The target is an AraC family transcriptional regulator from Leyella stercorea, and the binder is a nanobody, a single antibody domain. Residues are numbered sequentially along each chain as shown.

Target sequence: MMKKLFFNTIQEFNDFIGVETLHPLVSIARVENTSPIQEAVHHYGLYALFLKENKGCKLSYGRTEYDFDEMTVTSFAPGQSIKVEPNPGVPLAKYTVLAFHPELLNRTQLGKNISRYEFFDYTSNEALHLSAAEVNIFRDVLSMISQELEHPIDRHSRELIVSNIELLLNYCLRFYDRQFITREEINHSVVKKFISLLDEYIAQKAEREGLITSNNYFRLRNLNYLVITMSTIKCAS

Starting design: QVQLVESGGGLVQAGGSLRLSCAASGFTVGSYSMYWYRQAPGKEREWVAAIFRGSDYTEYADSVKGRFTISRDNAKNTVYLQMNSLKPEDTAVYYCYVGRKKPYWGQGTQVTVSA

Co-folded model of the target and the binder:
């Protein structure tokens, strides 16, 4: 009764999401069209990283609610199976996906060292939460890969694509280190992640707008830490 | 209307050669990347070869590199797969593919390599 989908080639994955195959071993796509999710089990024979926009998030602070949006990365590796269920009434998230077949990495240094990227083994509730600055970095690297796929493919393309994938994965390692999240510590990860995101948001806003000085930084952080331990973060998507 | 028609499959002994053809209509083969895939009975479809748009650059799956050659003839609007040094493991239905706004596949041609 449960539908099973297999993504063993980039072409199969692209057919599922409705995009053109520009390369047999790698794909980047922005998905903005939302169709109702069908209940299924997705079996990955590919590596995939999804950059997803989560809208309608709320932070409760005292008796006041604050709206915000956040961006997350979830990743999959060959051999993984994911149950996907419909969630009626919740808007579908927009996402950008990078998918690549293991054969892309044959005889590359990244392929020899792929196991160091342990976040491919993380569960979906250990998603990587990105600050605005980190999203810009992630998107810039994806753009380099996308530009290569949109130009005529030549004998340099595979090496350039693999180099940018390695760069992206190395940034993900750095971003996870800042998130402080491991499988063994998942129960308190929401509090630590919120503090990290708040610090990044305050720093980026101060940098862009010049509004926040160092004088208030520690006070805001201590106050927000106390609020997080007594409140919740909820996202509509 | 986009259409792809494969031909040239058959039975051949190990070590032999075959040349597959993919006649295209409804588009110009030089304007799009063109691909060969294969599927053996009871196995997943797998990529074999690609010839990329806007260049004469080609790529091959590791299992066929050095033995297979993809090419195209723009005047005949046809893509070819020259298969040399065939092995029993190459036995499959071979498909020509182009992925424009939606996927277009040929009907496939059977290649059987006997020991």
């Amino acid at each position: 009764m449960m539908k099973k989908l297999f993504f063993n080639t980039i072409q199969e994955f692209n057919d599922f999401i409705g995009v053109e195959t520009l390369h047999p071993l790698v794909s980047i796509a922005r998905v903005e069209n939302t169709s109702p999710i069908q209940e299924a089990v997705h079996h990955y024979g590919l590596y995939a990283l999804f950059l997803k926009e989560n809208k309608g998030c709320k932070l409760s602070y005292g008796r006041t609610e604050y709206d915000f949006d956040e961006m997350t990365v979830t990743s999959f590796a060959p051999g993984q199976s994911i149950k996907v269920e419909p969630n009626p009434g919740v808007p579908l998230a927009k996402y950008t996906v990078l998918a690549f077949h293991p054969e892309l990495l044959n005889r590359t240094q990244l392929g020899k060292n792929i196991s160091r990227y342990e976040f491919f083994d993380y569960t979906s509730n250990e998603a990587l939460h990105l600050s605005a600055a980190e999203v810009n970095i992630f998107r810039d690297v994806l753009s380099m890969i996308s530009q290569e796929l949109e130009h005529p493919i030549d004998r340099h393309s595979r090496e350039l694509i693999v180099s940018n994938i390695e760069l992206l994965l190395n940034y993900c390692l750095r971003f996870y280190d800042r998130q402080f999240i491991t499988r063994e510590e998942i129960n308190h990860s929401v509090v630590k992640k919120f503090i990290s995101l708040l610090d990044e948001y305050i720093a980026q806003k101060a940098e862009r707008e010049g509004l926040i000085t160092s004088n208030n930084y520690f006070r805001l952080r201590n106050l927000n830490y106390l609020v997080i331990t007594m409140s919740t973060i909820k996202c509509a998507s | 209307q986009v259409q792809l028609v494969e031909s040239g499959g058959g039975l051949v002994q190990a070590g032999g050669s075959l040349r597959l053809s993919c006649a295209a209509s409804g588009f110009t083969v030089g304007s799009y990347s063109m691909y060969w895939y294969r599927q053996a009975p009871g196995k997943e479809r797998e990529w074999v070869a690609a010839i990329f748009r806007g260049s004469d650059y080609t790529e091959y799956a590791d299992s066929v590199k050095g033995r297979f050659t993809i090419s195209r003839d723009n005047a005949k609007n046809t893509v070819y797969l020259q298969m040399n040094s065939l092995k029993p493991e190459d036995t499959a239905v071979y498909y020509c593919y182009v992925g424009r706004k939606k996927p277009y596949w040929g009907q496939g041609t059977q290649v059987t390599v006997s020991a």

Every structure here is a model, and every effect on binding is computed by comparing how a structure predictor rates the interfaces, not measured in a laboratory.

### Trial 1: R to K at position 53

The starting design is the first baseline. The edit is R to K at position 53, in the binder's CDR2 loop. In the baseline, R53 makes only slight contact with the target's E20 and E150, so its positive charge does little visible work.

Bottom line on R to K at position 53: improved binding is predicted, and the edit is carried forward.

K53 now forms a salt bridge with the target's E20. Both side chains are positively charged, so charge alone does not separate them. A plausible inference is that the slimmer lysine settles more easily beside the acidic E20.

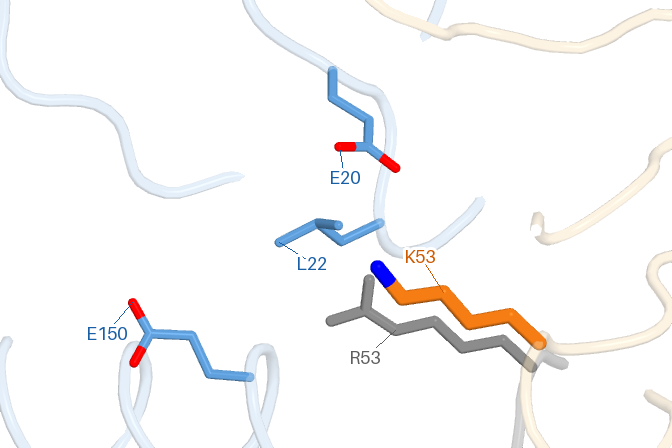
R to K at position 53, with the old side chain in gray, the new one in orange, and the target's E20, L22 and E150 in blue. Only one of the repeated predictions is pictured each time, with dashes for its possible hydrogen bonds; only those that persist from model to model count as bonds in the text.

### Trial 2: Y to K at position 57

The baseline now carries K53. The edit is Y to K at position 57, also in CDR2. Y57 lies against three neighboring residues in a target loop, I153, D154 and R155, where its broad ring covers a mixed patch of nonpolar and charged groups.

The predicted binding outcome for Y to K at position 57, with the baseline as the point of comparison, is a large loss. The edit is dropped.

The model gives no trustworthy placement for this variant, so no new contacts can be read from it. The likely reason is the loss of the aromatic ring: lysine could in principle attract D154, but it offers no comparable flat surface, and its charge also sits near the like-charged R155.

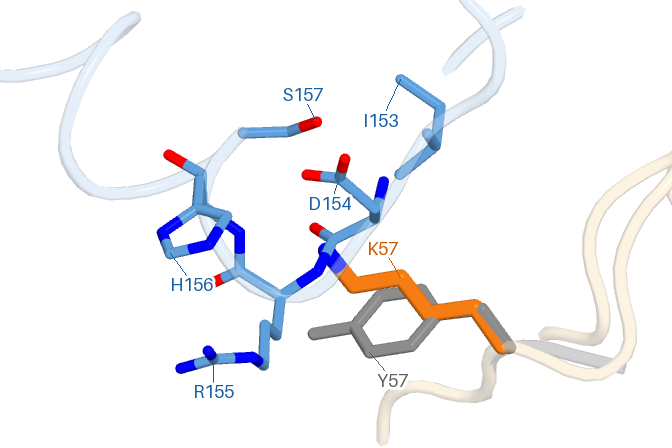
Y to K at position 57, laid onto the earlier design's pose, near the target's I153, D154, R155, H156 and S157.

### Trial 3: R to T at position 100

The edit is R to T at position 100, in the binder's CDR3 loop. R100 only grazes the target's E20, even though their charges are opposite.

Here's the takeaway for R to T at position 100: binding is predicted to improve, and the baseline now carries both K53 and T100.

T100 itself touches little, making light contact with the target's V19 and E20. The clearer change is next door, where the binder's G99 gains a backbone-to-backbone hydrogen bond with the target's T21. Perhaps the smaller side chain lets the loop approach more closely, though that is an inference.

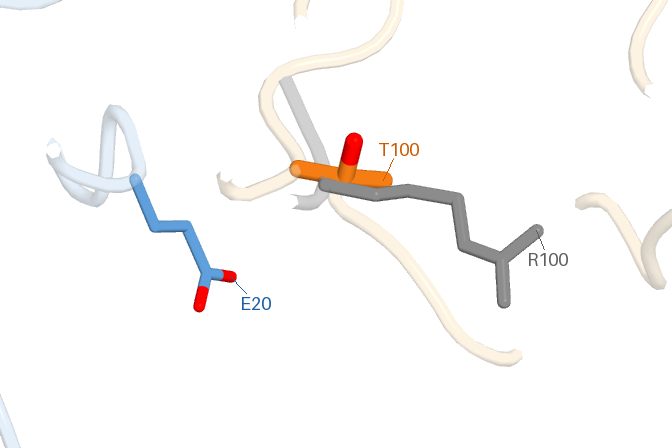
R to T at position 100, beside the target's E20.

### Trial 4: Y to H at position 35

The edit is Y to H at position 35, in CDR1. The side chain of Y35 hydrogen bonds to the backbone of the target's T21, and its ring rests against T21 and P24.

Bottom line on Y to H at position 35: much poorer binding is predicted, and the baseline stands.

H35 keeps its contact with the target's P24 but loses both the hydrogen bond and the packing against T21. Histidine is smaller and more polar than tyrosine, so it probably fills this largely nonpolar spot less well.

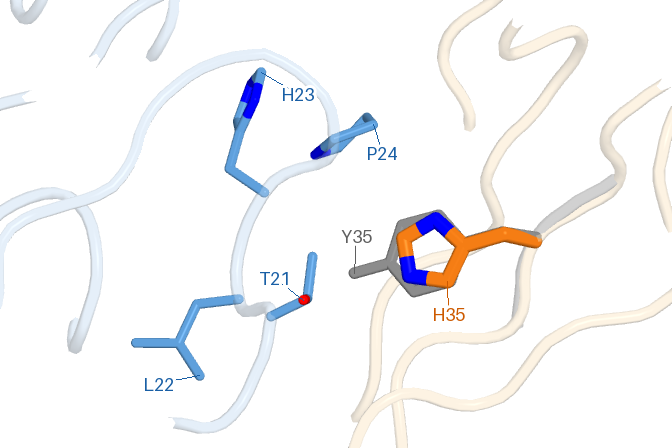
Y to H at position 35, near the target's T21, L22, H23 and P24.

### Trial 5: Y to W at position 97

The edit is Y to W at position 97, in CDR3. Y97 lies against the target's Q11, a polar residue on a helix.

The binding outcome for Y to W at position 97, with the baseline as the point of comparison, is a predicted loss. The edit is not kept.

On paper the variant gains contacts. W97 still covers Q11 and adds a hydrogen bond to it, while elsewhere the binder's W47 reaches E103, D62 reaches N106 and K101 reaches E20. What disappears is the backbone hydrogen bond between the binder's G99 and the target's T21. The bulkier ring may shift the loop enough to break that bond, a cost the new contacts do not seem to repay.

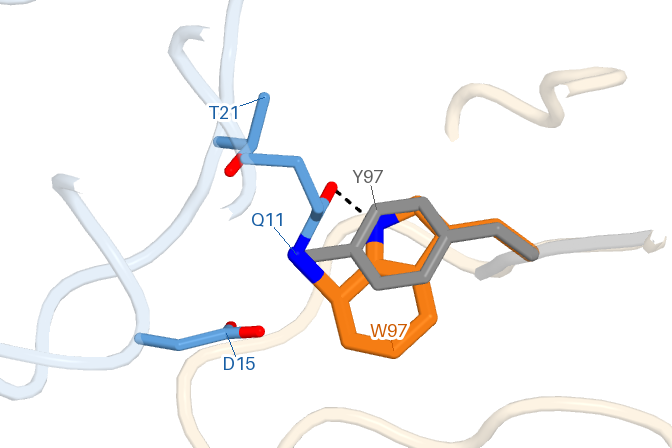
Y to W at position 97, near the target's Q11, D15 and T21.

### Trial 6: Y to S at position 57

The edit is Y to S at position 57, the CDR2 position seen in trial 2. The baseline tyrosine still covers the target's I153, D154 and R155.

Here's the takeaway for Y to S at position 57: binding is predicted to deteriorate badly, and the baseline keeps its tyrosine.

Once more the model cannot place the variant reliably, so there are no new contacts to interpret. Serine is small and has no ring, which probably leaves the patch uncovered. Because serine is uncharged, lysine's charge cannot be the whole explanation for trial 2.

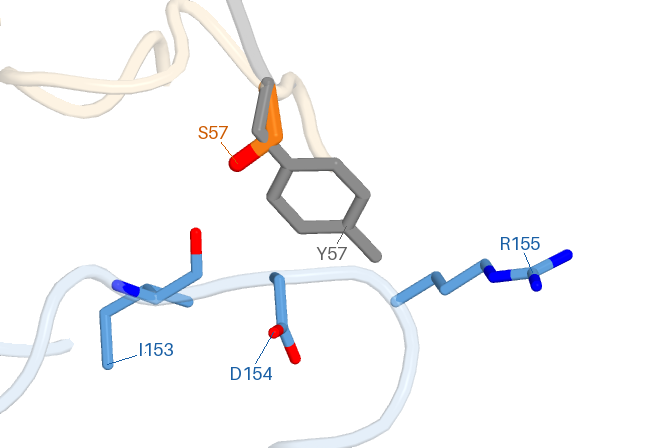
Y to S at position 57, laid onto the earlier design's pose, near the target's I153, D154 and R155.

### Trial 7: P to R at position 103

The edit is P to R at position 103, toward the end of CDR3. P103 sits against the target's D15, an acidic helix residue, so an arginine here places opposite charges side by side.

Bottom line on P to R at position 103: far poorer binding is predicted, and the edit is set aside.

The expected salt bridge between R103 and the target's D15 does form. Meanwhile, the binder's Y35 loses its packing against T21, and Y37 loses its contact with T9. A long, charged side chain in place of compact proline may disturb these neighbors, but the contacts only partly account for so large a drop.

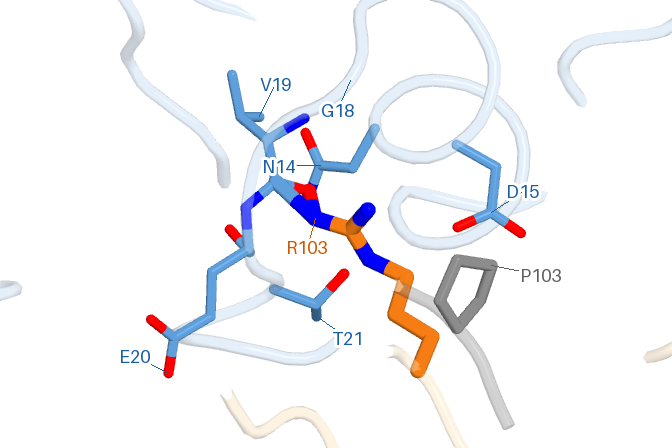
P to R at position 103, near the target's N14, D15, G18, V19, E20 and T21.

### Trial 8: Y to L at position 57

The edit is Y to L at position 57, where tyrosine continues to cover the target's I153, D154 and R155. Leucine tests whether a greasy side chain without a ring is enough.

The predicted binding outcome for Y to L at position 57, with the baseline as the point of comparison, is a heavy loss. Tyrosine stays.

No dependable pose emerges, so the new contacts are unknown. Lysine, serine and leucine differ in charge, size and polarity, but all lack an aromatic ring, which makes the ring the likeliest feature that matters here.

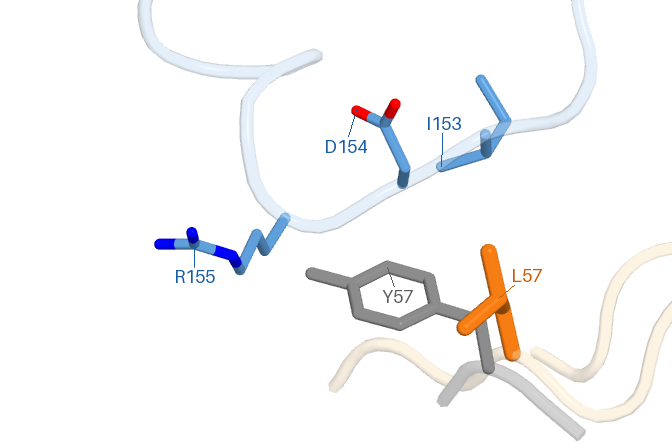
Y to L at position 57, near the target's I153, D154 and R155.

### Trial 9: G to N at position 99

The edit is G to N at position 99, in CDR3. G99 has no side chain, and its backbone hydrogen bonds with the backbone of the target's T21.

Here's the takeaway for G to N at position 99: binding is predicted to deteriorate sharply, and glycine remains in the baseline.

N99 rests against the target's E20, but the backbone hydrogen bond with T21 is gone. The added side chain probably takes up room that the close backbone approach needs.

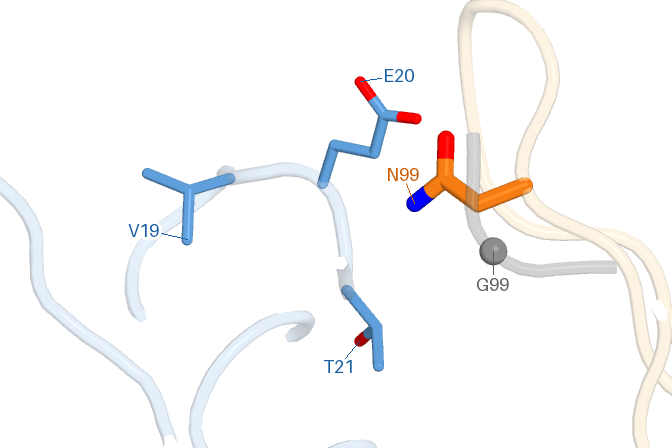
G to N at position 99, near the target's V19, E20 and T21.

### Trial 10: Y to R at position 97

The edit is Y to R at position 97, the CDR3 position seen in trial 5. Y97 touches only the target's Q11, with the acidic D15 close by.

Bottom line on Y to R at position 97: improved binding is predicted, and the baseline now carries K53, T100 and R97.

R97 keeps the contact with the target's Q11 and adds a salt bridge with D15. Nearby, the binder's W105 gains a hydrogen bond to D15, and K101 settles against V19 and E20. Opposite charges are the simplest explanation: arginine can cover Q11 and also answer the acid beside it.

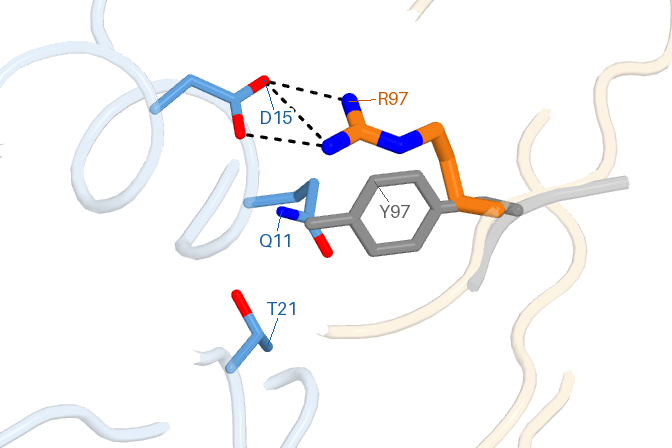
Y to R at position 97, near the target's Q11, D15 and T21.

### Trial 11: A to M at position 50

The edit is A to M at position 50, at the start of CDR2. A50 is a small residue tucked against the target's P24.

The binding outcome for A to M at position 50, with the baseline as the point of comparison, is a large predicted loss. Alanine stays.

M50 still touches P24, but its neighbors change. The binder's F52 leaves H23 and P24 for P152, and K53 loses its salt bridge with E20. The longer side chain likely crowds the space and displaces the rest of the loop.

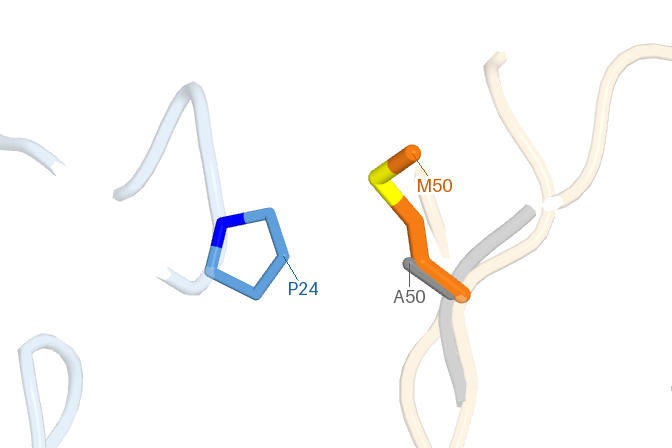
A to M at position 50, beside the target's P24.

### Trial 12: S to D at position 33

The edit is S to D at position 33, in CDR1. S33 makes only passing contact with the target's L22.

Here's the takeaway for S to D at position 33: binding is predicted to deteriorate greatly, and the baseline is unchanged.

The variant has no reliable modelled position, so its contacts cannot explain the result. A reasonable inference is that a negative charge is poorly suited to a place beside nonpolar leucine.

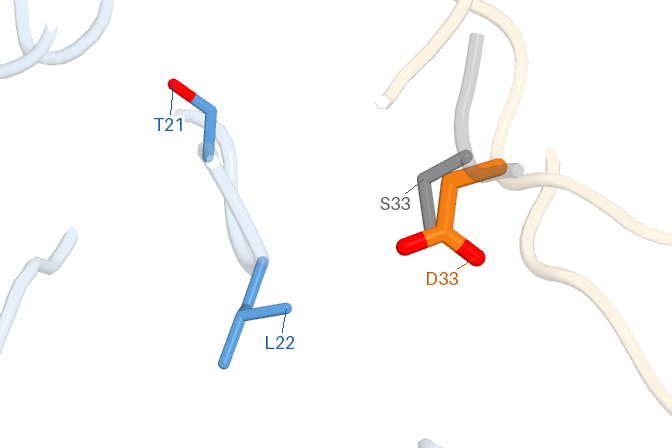
S to D at position 33, near the target's T21 and L22.

### Trial 13: G to L at position 99

The edit is G to L at position 99, where glycine's backbone is bonded to that of the target's T21.

Bottom line on G to L at position 99: much poorer binding is predicted, and glycine is retained.

The model does not settle on a believable placement, so no contacts can be compared. Leucine is nonpolar where asparagine is polar, yet both add bulk, so size is the likelier problem.

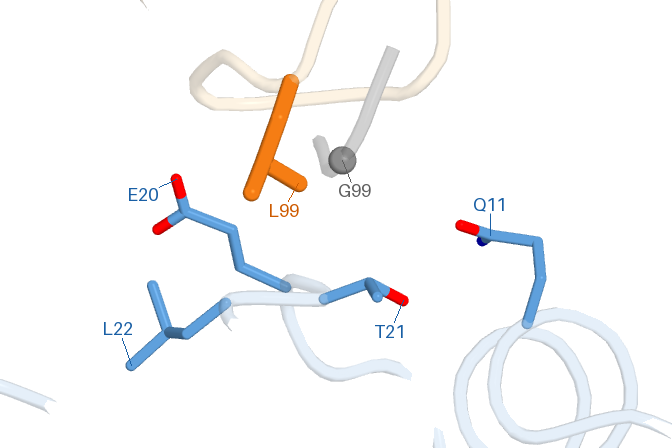
G to L at position 99, near the target's Q11, E20, T21 and L22.

### Trial 14: G to N at position 99

The edit from trial 9, G to N at position 99, returns in a baseline that now has R97 beside it. G99 still makes its backbone hydrogen bond with the target's T21.

The predicted binding outcome for G to N at position 99, with the baseline as the point of comparison, is again a large loss. The edit is not adopted.

This time the variant cannot be placed with any certainty. The improved surroundings do not rescue it, which fits the idea that this position has little room for a side chain.

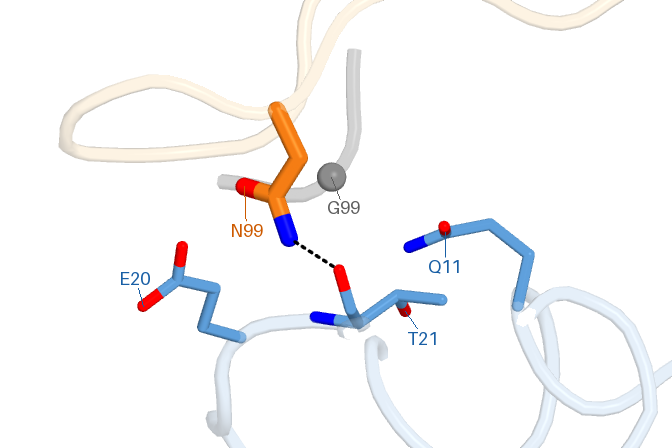
G to N at position 99, in the baseline with R97, near the target's Q11, E20 and T21.

### Trial 15: Y to L at position 35

The edit is Y to L at position 35, the CDR1 position seen in trial 4. Y35 hydrogen bonds to the backbone of the target's T21 and packs against T21 and P24.

Here's the takeaway for Y to L at position 35: binding is predicted to hold about steady, so the baseline keeps its tyrosine.

L35 gives up the hydrogen bond but still covers both T21 and P24. Elsewhere, the binder's Y32 reaches E20 and S33 hydrogen bonds to the backbone of L22, while W105 loses its hydrogen bond to D15. These gains and losses may roughly cancel. Compared with histidine, leucine suggests that nonpolar coverage matters more here than the tyrosine's hydrogen bond.

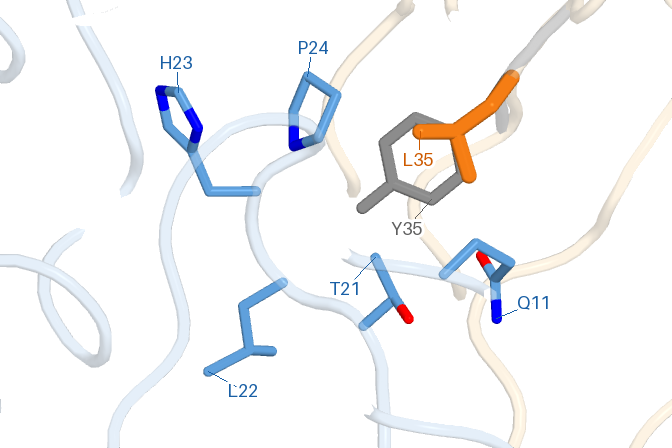
Y to L at position 35, near the target's Q11, T21, L22, H23 and P24.

### The final design

The best design overall is the one reached in trial 10, with K53, R97 and T100. It is predicted to bind far better than the starting design.

Final design: QVQLVESGGGLVQAGGSLRLSCAASGFTVGSYSMYWYRQAPGKEREWVAAIFKGSDYTEYADSVKGRFTISRDNAKNTVYLQMNSLKPEDTAVYYCRVGTKKPYWGQGTQVTVSA

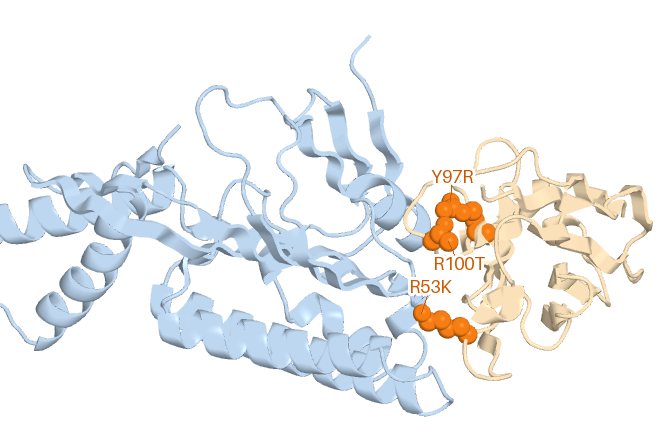
The whole final complex, with the target in pale blue, the binder in pale orange, and the side chains that differ from the start shown as orange spheres.

### What this target wants from a binder

The predictions favor an aromatic side chain at binder position 57, over the target's I153, D154 and R155; three quite different replacements without a ring all fail there. At position 35 they favor a side chain that covers both T21 and P24. Tyrosine and leucine do this about equally well, and histidine does not.

Positive charge helps where it meets the target's acids without disturbing its surroundings. Lysine at 53 pairs with E20, and arginine at 97 pairs with D15 while still covering Q11. Arginine at 103 also reaches D15 but is predicted to cost far more than it gives, so a salt bridge alone is no guarantee.

Small residues matter just as much. Glycine at 99 is favored because it allows a backbone hydrogen bond with T21, and alanine at 50 because it leaves its neighbors in place. Threonine at 100 is better than arginine, though its own contacts are too light to show exactly why. The main things to avoid are bulk at 50 and 99 and, from a single trial, a negative charge at 33.

The binder's D62, which pairs with the target's R107 and hydrogen bonds with E103 and N106, also appears to anchor the interface. No edit tests it, so its importance remains an inference from the model.